Mutating an antibody against human PPT2

The target was human lysosomal thioesterase PPT2: SYKPVIVVHGLFDSSYSFRHLLEYINETHPGTVVTVLDLFDGRESLRPLWEQVQGFREAVVPIMAKAPQGVHLICYSQGGLVCRALLSVMDDHNVDSFISLSSPQMGQYGDTDYLKWLFPTSMRSNLYRICYSPWGQEFSICNYWHDPHHDDLYLNASSFLALINGERDHPNATVWRKNFLRVGHLVLIGGPDDGVITPWQSSFFGFYDANETVLEMEEQLVYLRDSFGLKTLLARGAIVRCPMAGISHTAWHSNRTLYETCIEPWLS

The starting antibody Fv, numbered sequentially along each chain, was: VH: QVQLVQSGAEVKKPGSSVKVSCKASGGTFSDYAISWVRQAPGQGLEYLGYIIPIFGTANYNEKFKGRVTITADKSTSTAYMELSSLRSEDTAVYYCARTQYDILTGYSDHDYWGQGTMVTVSS VL: DVVMTQSPLSLPVTLGQPASISCRSSQSLVYRDGNTFLNWFQQRPGQSPRRLIYKVSNRDSGVPDRFSGSGSGTDFTLKISRVEAEDVGVYYCMQGTHSPYTFGQGTKLEIK

This is the structural model for those sequences.
């Protein structure tokens, strides 16, 4: 039988968004128990990410306990950051495949089509002023906002991303790295036509330098220093990169070709 | 410069609701926090919550959980505070304020407060 | 909630003399970025509050240099080096580090 699958949604999202993904899993892996966590839905997804991590931790414990053989995580968009932090703080997780579905793993710096409802045109150059304050850090978007032109402020003010990336010293960093390294596979999914994740290479742990030139994962200090285990996982053959063009941000969980190519092989 | 103008005084009965407006002019509205603070007659200041209009959601003082709603309308540069299930102890002057600063730019802007809105709750 | 305790609650002062107001928090006000969001406000009779000091010791624009703030962690002080008649009012400390943000009880400054 197949390992259970836990699905974690993104910003302004709900469990209904994953109905097609559930259909694909049922067709290719019949009998798989799939749980789409119904926490922090809609506007609740703006709650601080550490609060979300704690809530999702409480929800996944009983599921993992019932499945000693292991589970898989499929984590979409903002949910991929929640899941990565979850894997760092849980010393007893039994996750085999962590599938990161177009998640801003190295942060977000961009005007986006759906974020334009929230952020008027030209806001990305100014958003650092509120995000790198205690008031802004009470909102999830600011927990992973990464302004490459104010990197010193990001490093000092980020309450979440700079910590889980090991970009700022933290007493738990060694333990978090140990816990994250217990994952069997890290499956990175994303693509250039996403339209929301900016740069789209953030889904693959790439990000802008100060000139807005994208540096790939292997050029990032967090990789080179192996701050949270990326270099170790790559050397172990545990990182799978699955880029796919032509998929918009809201379509990752409803594209059959993407599922068959990038997700299905990892749902053992 | 930034100016915050609040709606007028209100007299309300216990159990009803009140909605106070705070219109901002001058400066940028959507990316600064708007706070709500009240002061009962002869008493000190009490924080209700704040909103950052660009996010469209608010952070509340738990004391008022379930009774206070803070919202913003970016198109009119107006913030709102609604307090429901009114009690006599809710009689107070309600202020909106921009009391936060941009820690990154270091500019020496000062805080801006509305003129206050007296809400009286009596039977 | 973080409790902010001011001392004294009433402060009669002779014109031209110094005044000092203490504020103590029930927990550290050092935010995770290293900043301490402890503010001081003045409320003159019949007026809205006005910020005097932000982040412990930084004077707001237009605040006279006779006002100074100091302190760290849980213990903070507002000092007025020479009290003037226009300084009459109530002074509040306020913490902006922990949600919900909270004020001290207030200290009423009067000229005796």
């Amino acid at each position: 039988s197949y390992k259970p699958v836990i699905v974690v949604h993104g910003l302004f999202d709900s469990s209904y968004s994953f109905r097609h993904l559930l259909e694909y899993i049922n067709e290719t892996h019949p009998g798989t128990v799939v749980t789409v966590l119904d926490l922090f839905d809609g506007r609740e997804s703006l709650r601080p990410l550490w609060e979300q991590v704690q809530g999702f931790r409480e929800a996944v414990v009983p599921i993992m306990a019932k499945a000693p053989q292991g589970v898989h995580l499929i984590c979409y968009s903002q949910g991929g950051l929640v899941c990565r932090a979850l894997l760092s703080v849980m010393d007893d997780h039994n996750v085999d495949s962590f599938i990161s579905l177009s998640s801003p793993q190295m942060g977000q710096y961009g005007d986006t089509d759906y974020l334009k409802w929230l952020f008027p045109t030209s806001m990305r150059s100014n958003l650092y002023r509120i995000c790198y304050s205690p008031w802004g850090q009470e909102f999830s978007i600011c927990n992973y906002w990464h302004d490459p032109h104010h990197d010193d402020l990001y490093l000092n003010a980020s309450s979440f991303l700079a910590l889980i990336n090991g970009e700022r010293d933290h007493p738990n960093a060694t333990v978090w790295r140990k816990n994250f390294l217990r994952v069997g596979h890290l499956v990175l999914i994303g693509g250039p036509d996403d339209g929301v994740i900016t740069p789209w290479q953030s889904s693959f742990f790439g990000f802008y330098d100060a000139n807005e030139t994208v540096l790939e994962m292997e050029e990032q200090l967090v990789y080179l220093r192996d701050s949270f285990g990326l270099k170790t996982l790559l050397a172990r053959g545990a990182i799978v990169r699955c880029p796919m063009a032509g998929i918009s941000h809201t379509a990752w969980h409803s594209n059959r070709t993407l599922y068959e190519t990038c997700i299905e092989p990892w749902l053992s | 410069q930034v100016q915050l103008v609040q709606s007028g005084a209100e007299v309300k009965k216990p159990g009803s609701s009140v909605k106070v407006s705070c219109k901002a002019s001058g400066g940028t509205f959507s990316d600064y926090a708007i706070s709500w603070v009240r002061q009962a007659p002869g008493q000190g200041l009490e924080y209700l919550g704040y909103i950052i209009p660009i996010f469209g959601t608010a952070n509340y003082n738990e004391k008022f959980k379930g009774r206070v709603t803070i919202t913003a309308d970016k198109s009119t540069s107006t913030a709102y505070m609604e307090l429901s299930s009114l009690r006599s102890e809710d009689t107070a002057v309600y202020y909106c304020a921009r009391t936060q600063y941009d820690i990154l730019t270091g500019y020496s802007d000062h805080d801006y407060w509305g003129q206050g809105t007296m809400v009286t709750v009596s039977s | 909630d973080v409790v902010m305790t001011q001392s004294p609650l009433s402060l009669p002062v002779t014109l031209g003399q110094p005044a000092s107001i203490s504020c103590r928090s029930s927990q550290s006000l050092v935010y995770r970025d290293g900043n301490t969001f402890l503010n001081w406000f003045q409320q003159r009779p019949g007026q809205s509050p006005r910020r005097l000091i932000y982040k412990v010791s930084n004077r707001d624009s237009g605040v006279p240099d006779r006002f100074s703030g100091s302190g760290s962690g849980t213990d903070f002080t507002l000092k007025i080096s020479r009290v003037e008649a226009e300084d009459v009012g109530v002074y509040y400390c306020m913490q902006g580090t922990h949600s919900p943000y909270t004020f001290g009880q207030g200290t009423k400054l009067e000229i005796k």

All structures and binding effects described here were predicted by computation, and none was measured experimentally.

The first mutant, heavy-chain D102W, seemingly had lower predicted affinity than the starting antibody, which remained the reference. Asp102, in CDR-H3, had only grazed the target's Arg129. The bulky tryptophan could not be placed reliably, so its contacts offered no explanation.

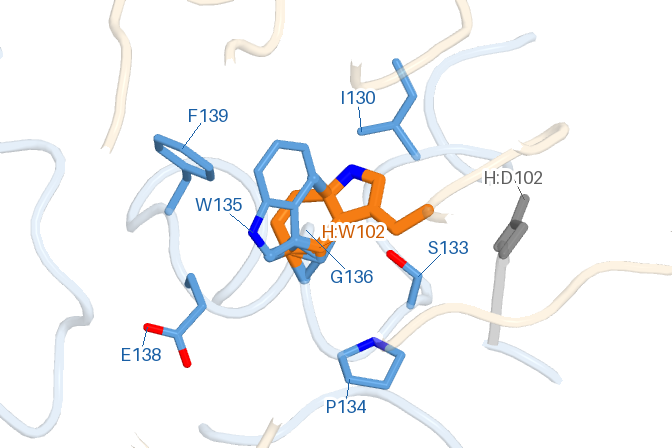
Heavy-chain D102W near target Trp135 and Phe139, with the old binder laid onto the new pose (old side chain gray, new one orange, target residues blue). Dashes in these pictures mark polar contacts in a single prediction; some don't hold up in repeat predictions, and the text doesn't count them.

Let's talk about heavy-chain S108Y + light-chain Y31W. The pair left predicted binding about the same and was set aside. Heavy-chain Tyr108 reached the target's Trp135, where serine had made no lasting contact. In CDR-L1, Tyr31 had rested on target Pro134, and the larger tryptophan also covered Ser133, Gln137 and Ala157. However, heavy-chain Gly56 lost its backbone hydrogen bond to target Arg43, possibly offsetting the extra packing.

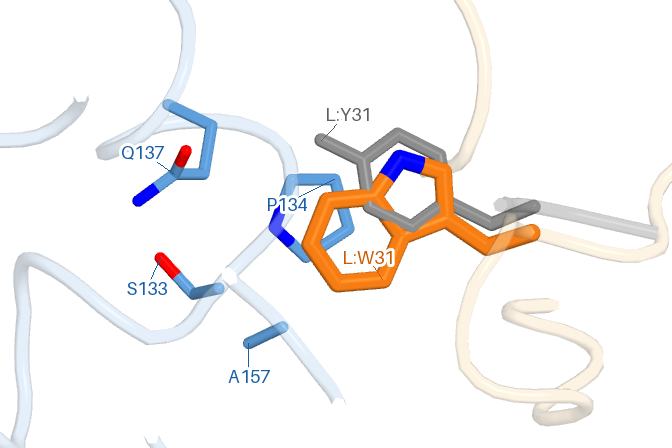
Light-chain Y31W with target Ser133, Pro134, Gln137 and Ala157.

The complex with light-chain Y31W + Y101R was predicted to be far tighter, and this mutant became the reference. Trp31 again spread beyond target Pro134, now reaching Tyr132 too. In CDR-L3, Arg101 gave up tyrosine's hydrogen bond to target Trp135, but still lay against that ring and formed a salt bridge with Glu138. That glutamate also gained a hydrogen bond from heavy-chain Tyr50. Since Y31W had brought no gain in its earlier pairing, matching Glu138 with a positive charge was a plausible cause, although the arginine was never tried alone.

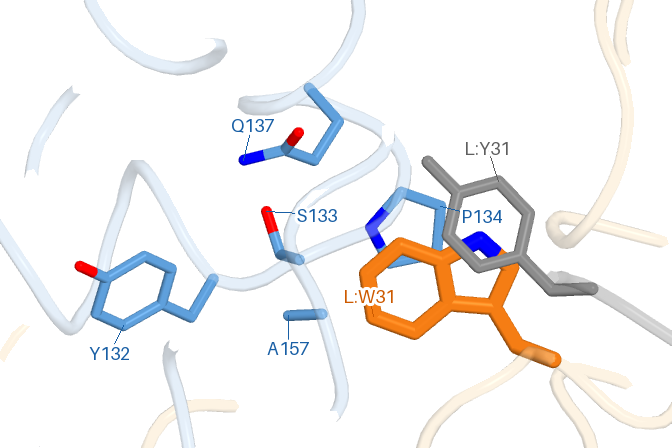
Light-chain Y31W with target Tyr132, Ser133, Pro134, Gln137 and Ala157.

After heavy-chain T105Y + S108Y, the modelled antibody held on about as tightly as the reference, and neither mutation was kept. Both original CDR-H3 residues had lacked a stable partner on PPT2. Tyr108 leaned on target Trp135 while Tyr105 found nothing, so added aromatic surface was apparently not enough.

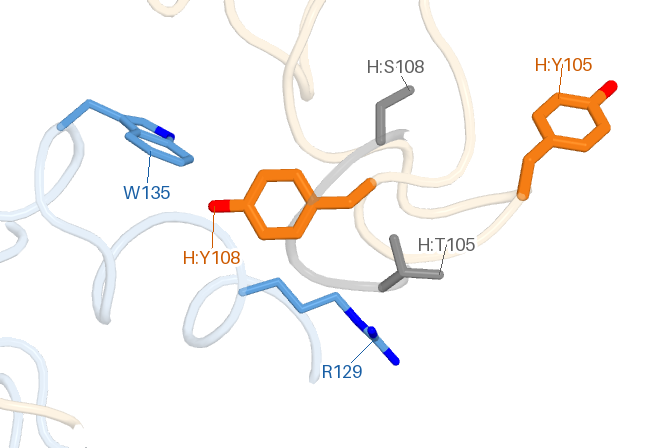
Heavy-chain T105Y + S108Y with target Arg129 and Trp135.

The heavy-chain T57A + T99V mutant was built from the reference and, as the stronger predicted binder, replaced it. In CDR-H2, Ala57 preserved threonine's contacts with target Leu46 and Phe139. In CDR-H3, Val99 met target Trp135, which Thr99 had not steadily touched, and Ile103 picked up target Tyr128. Both mutations removed a hydroxyl beside hydrophobic target residues, which may have suited this surface, but their contributions could not be separated.

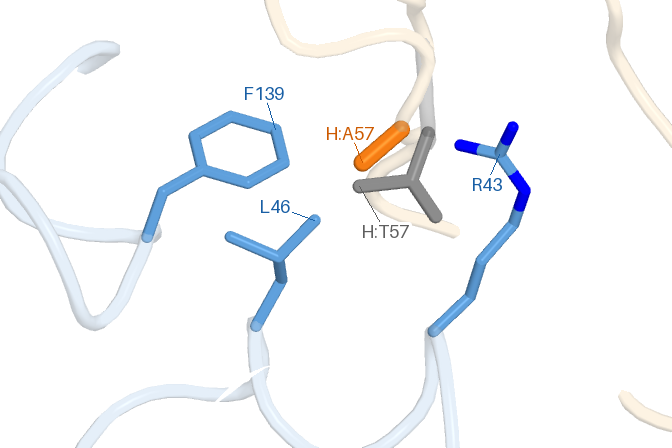
Heavy-chain T57A with target Arg43, Leu46 and Phe139.

For heavy-chain S108Y + light-chain F37Y, computed affinity appeared lower, so the reference stood. Light-chain Tyr37 kept phenylalanine's contact with target Pro134 and added Trp135, while heavy-chain position 108 stayed unengaged. Elsewhere, heavy-chain Ile54 and Ala57 lost target Met123 and Leu46, respectively. That loosening of CDR-H2 may have outweighed the gains.

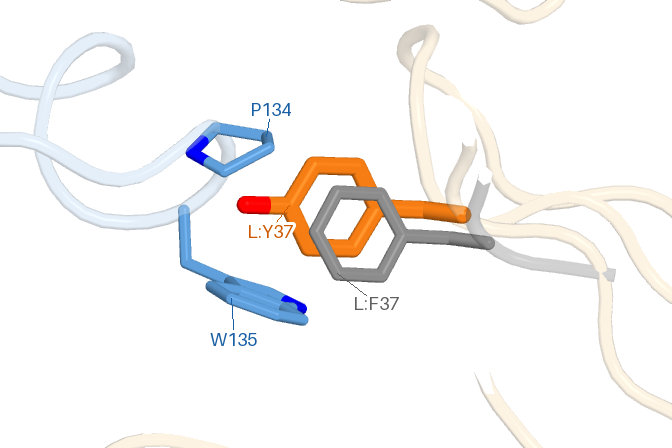
Light-chain F37Y with target Pro134 and Trp135.

Consider heavy-chain N59K. It probably hurt predicted binding and was dropped. Asn59, in CDR-H2, had only brushed target Glu138 and Phe139. The longer lysine lay against both, but hydrogen-bonded to the glutamate's backbone instead of pairing with its charge. Nearby, heavy-chain Gly56 lost its bond to target Arg43 and heavy-chain Ala57 left target Leu46, suggesting that accommodating lysine disturbed the loop.

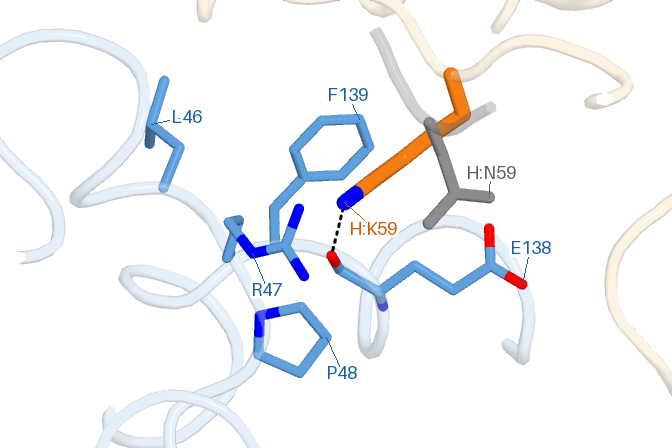
Heavy-chain N59K with target Leu46, Arg47, Glu138 and Phe139.

The modelled complex with heavy-chain D31S + Y101F + S108Y + Y112V was about as tight as that of the reference, which stayed in place. Phe101, in CDR-H3, sat against target Ile130 and Trp135 just as tyrosine had, suggesting that the hydroxyl was dispensable. The other mutated positions had no persistent contact before or after.

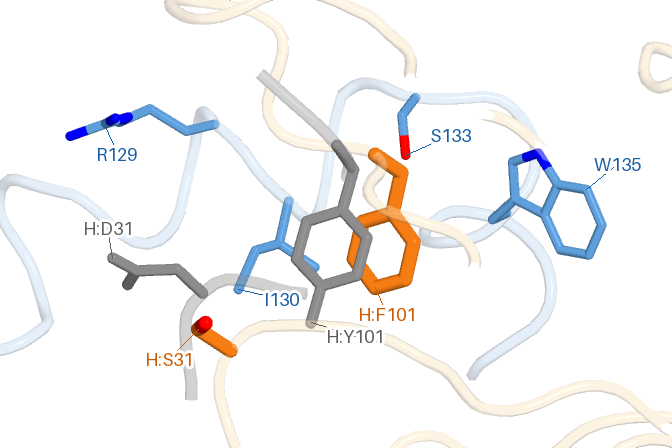
Heavy-chain D31S + Y101F with target Arg129, Ile130, Ser133 and Trp135.

After heavy-chain S108Y + H110M, the predicted grip on PPT2 was essentially unchanged, and the pair was not retained. Neither original residue had engaged the target steadily. Tyr108 still did not, and the flexible Met110 only skimmed target Trp135, presumably too lightly to matter.

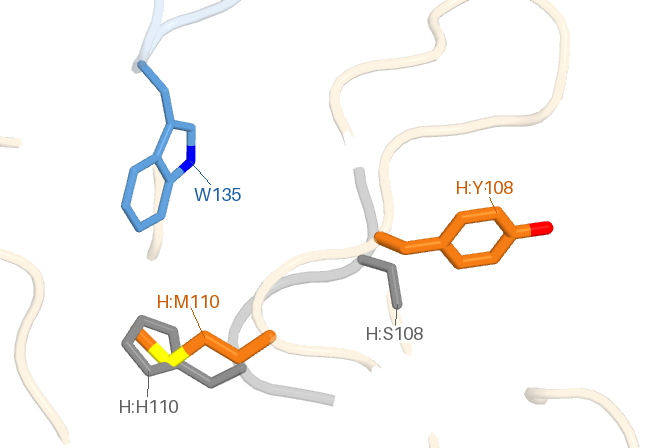
Heavy-chain S108Y + H110M with target Trp135.

Built from the same reference, heavy-chain Y101F + S108Y + Y112V was a slightly stronger binder in the prediction and was carried forward. This time Phe101 added target Arg129 and Ser133 to tyrosine's Ile130 and Trp135 contacts, and its backbone hydrogen-bonded to Arg129. Heavy-chain Tyr47 and His110 also closed in on Trp135, although heavy-chain Asp102 lost a salt bridge to Arg129. Positions 108 and 112 remained without partners. A snugger fit around Trp135 may have helped, but no single mutation could take the credit.

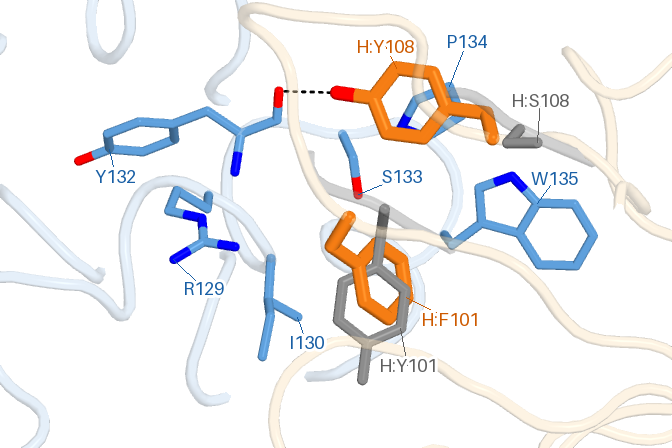
Heavy-chain Y101F + S108Y with target Arg129, Ile130, Ser133 and Trp135.

Heavy-chain I103E + T105Y seemingly matched the new reference in predicted affinity and was not adopted. Ile103 had rested on target Tyr128, whereas Glu103 found no steady partner, and position 105 stayed free. The salt bridge between heavy-chain Asp102 and target Arg129 returned, perhaps compensating for the lost packing.

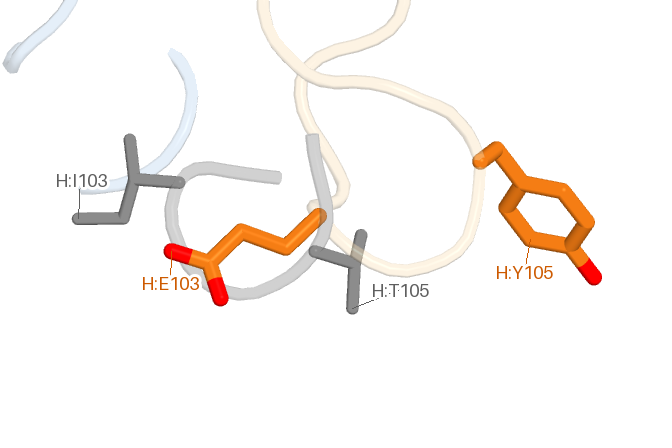
Heavy-chain I103E + T105Y, with the old binder laid onto the new pose and no target residue near enough to draw.

Let's turn to light-chain F37Y + N58D. It made little difference to computed binding, leaving the reference as it was. Tyr37 touched target Pro134 as phenylalanine had, and position 58, in CDR-L2, stayed out of contact with either side chain. Neither mutant containing F37Y gave the added hydroxyl a hydrogen bond to PPT2.

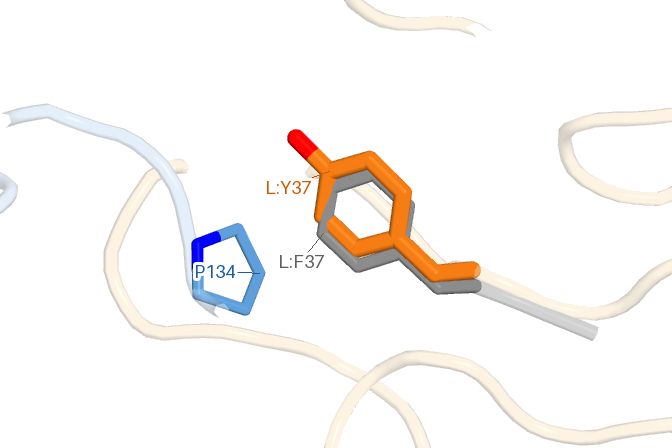
Light-chain F37Y with target Pro134.

The complex with heavy-chain F55V + light-chain R32I was predicted to be looser, and the mutant was discarded. Heavy-chain Phe55 had nestled among target Leu127, Ile130, Phe139, Ile141 and Cys142. The smaller valine reached only Phe139, and a backbone hydrogen bond to target Tyr114 disappeared. Light-chain Ile32 stayed against target Ala157 and Ser159, but lacked arginine's contact with Asn156 and its hydrogen bond to the Ala157 backbone. Either the uncovered hydrophobic patch or the missing polar contacts could have been responsible.

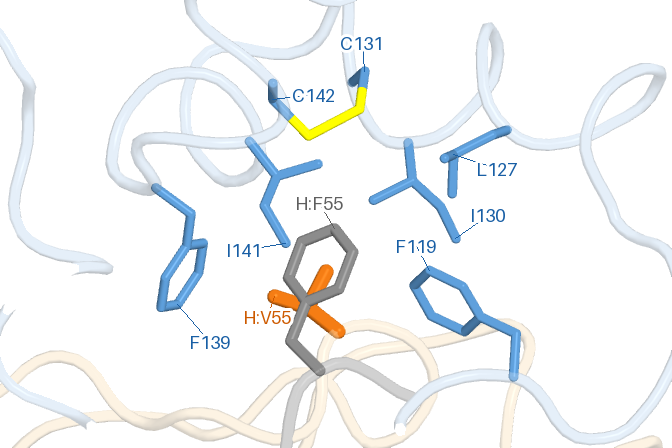
Heavy-chain F55V with target Leu127, Ile130, Phe139, Ile141 and Cys142.

After heavy-chain D109G + light-chain S99W, the antibody was expected to hold PPT2 about as tightly as before, so the reference was unchanged. Heavy-chain position 109 had no stable contact in either form. In CDR-L3, Trp99 pressed against target Glu138, which serine had scarcely reached, but an aromatic ring probably had little to offer a charged carboxylate.

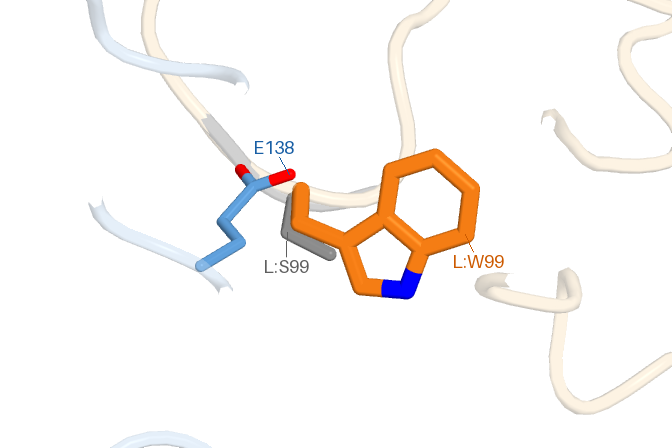
Light-chain S99W with target Glu138.

The heavy-chain D31S + I103E + T105Y mutant, built from the reference, was predicted to bind slightly more strongly and took its place. Where Ile103 had simply touched target Tyr128, Glu103 kept that contact, hydrogen-bonded to it and formed a salt bridge with Arg129. Ser31, in CDR-H1, just grazed target Ile130, where aspartate had made no steady contact, and position 105 remained free. Only D31S distinguished this mutant from I103E + T105Y, so removing that negative charge may have helped the glutamate settle. Any benefit depended on context, since D31S had not helped alongside heavy-chain Y101F + S108Y + Y112V.

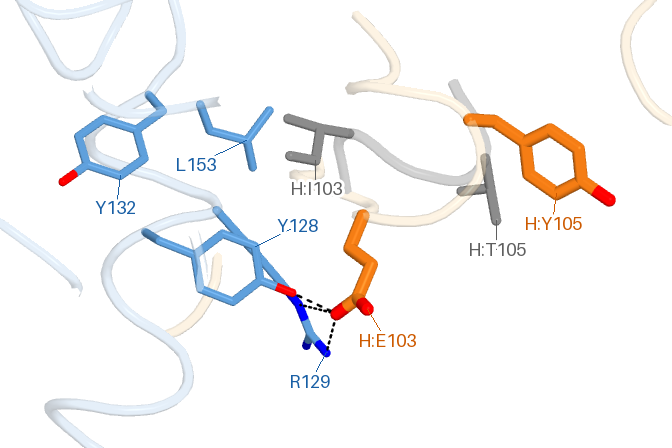
Heavy-chain I103E + T105Y with target Tyr128, Arg129, Tyr132 and Leu153.

That mutant was the best design overall, predicted to bind far better than the starting antibody. It carried heavy-chain D31S + T57A + T99V + Y101F + I103E + T105Y + S108Y + Y112V and light-chain Y31W + Y101R.

Its sequence was: VH: QVQLVQSGAEVKKPGSSVKVSCKASGGTFSSYAISWVRQAPGQGLEYLGYIIPIFGAANYNEKFKGRVTITADKSTSTAYMELSSLRSEDTAVYYCARVQFDELYGYYDHDVWGQGTMVTVSS VL: DVVMTQSPLSLPVTLGQPASISCRSSQSLVWRDGNTFLNWFQQRPGQSPRRLIYKVSNRDSGVPDRFSGSGSGTDFTLKISRVEAEDVGVYYCMQGTHSPRTFGQGTKLEIK

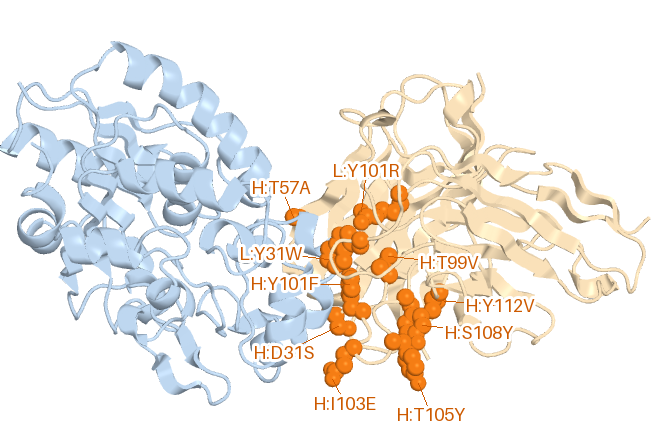
The whole final complex, with PPT2 pale blue, the antibody pale orange and side chains that differ from the start as orange spheres.

Taken together, the predictions favored a binder that surrounded PPT2's Trp135 and covered the hydrophobic surface around Ile130 and Phe139. On the heavy chain, that meant aromatic residues at 50, 55 and 101, isoleucines at 52 and 54, and compact nonpolar side chains at 57 and 99. On the light chain, Trp31 and Phe37 covered target Pro134, while Arg32 hydrogen-bonded to the backbone of target Ala157. The favored designs also paired charges: light-chain Arg101 with target Glu138 accompanied the largest predicted gain, and heavy-chain Glu103 with target Arg129 a slight one.

The predictions argued against tryptophan at heavy-chain 102, probably against lysine at heavy-chain 59, and against replacing heavy-chain Phe55 and light-chain Arg32 together with smaller aliphatic residues. A hydroxyl at light-chain 37 showed no advantage, and extra aromatic bulk at heavy-chain 105 or 108 or light-chain 99 brought no clear benefit of its own.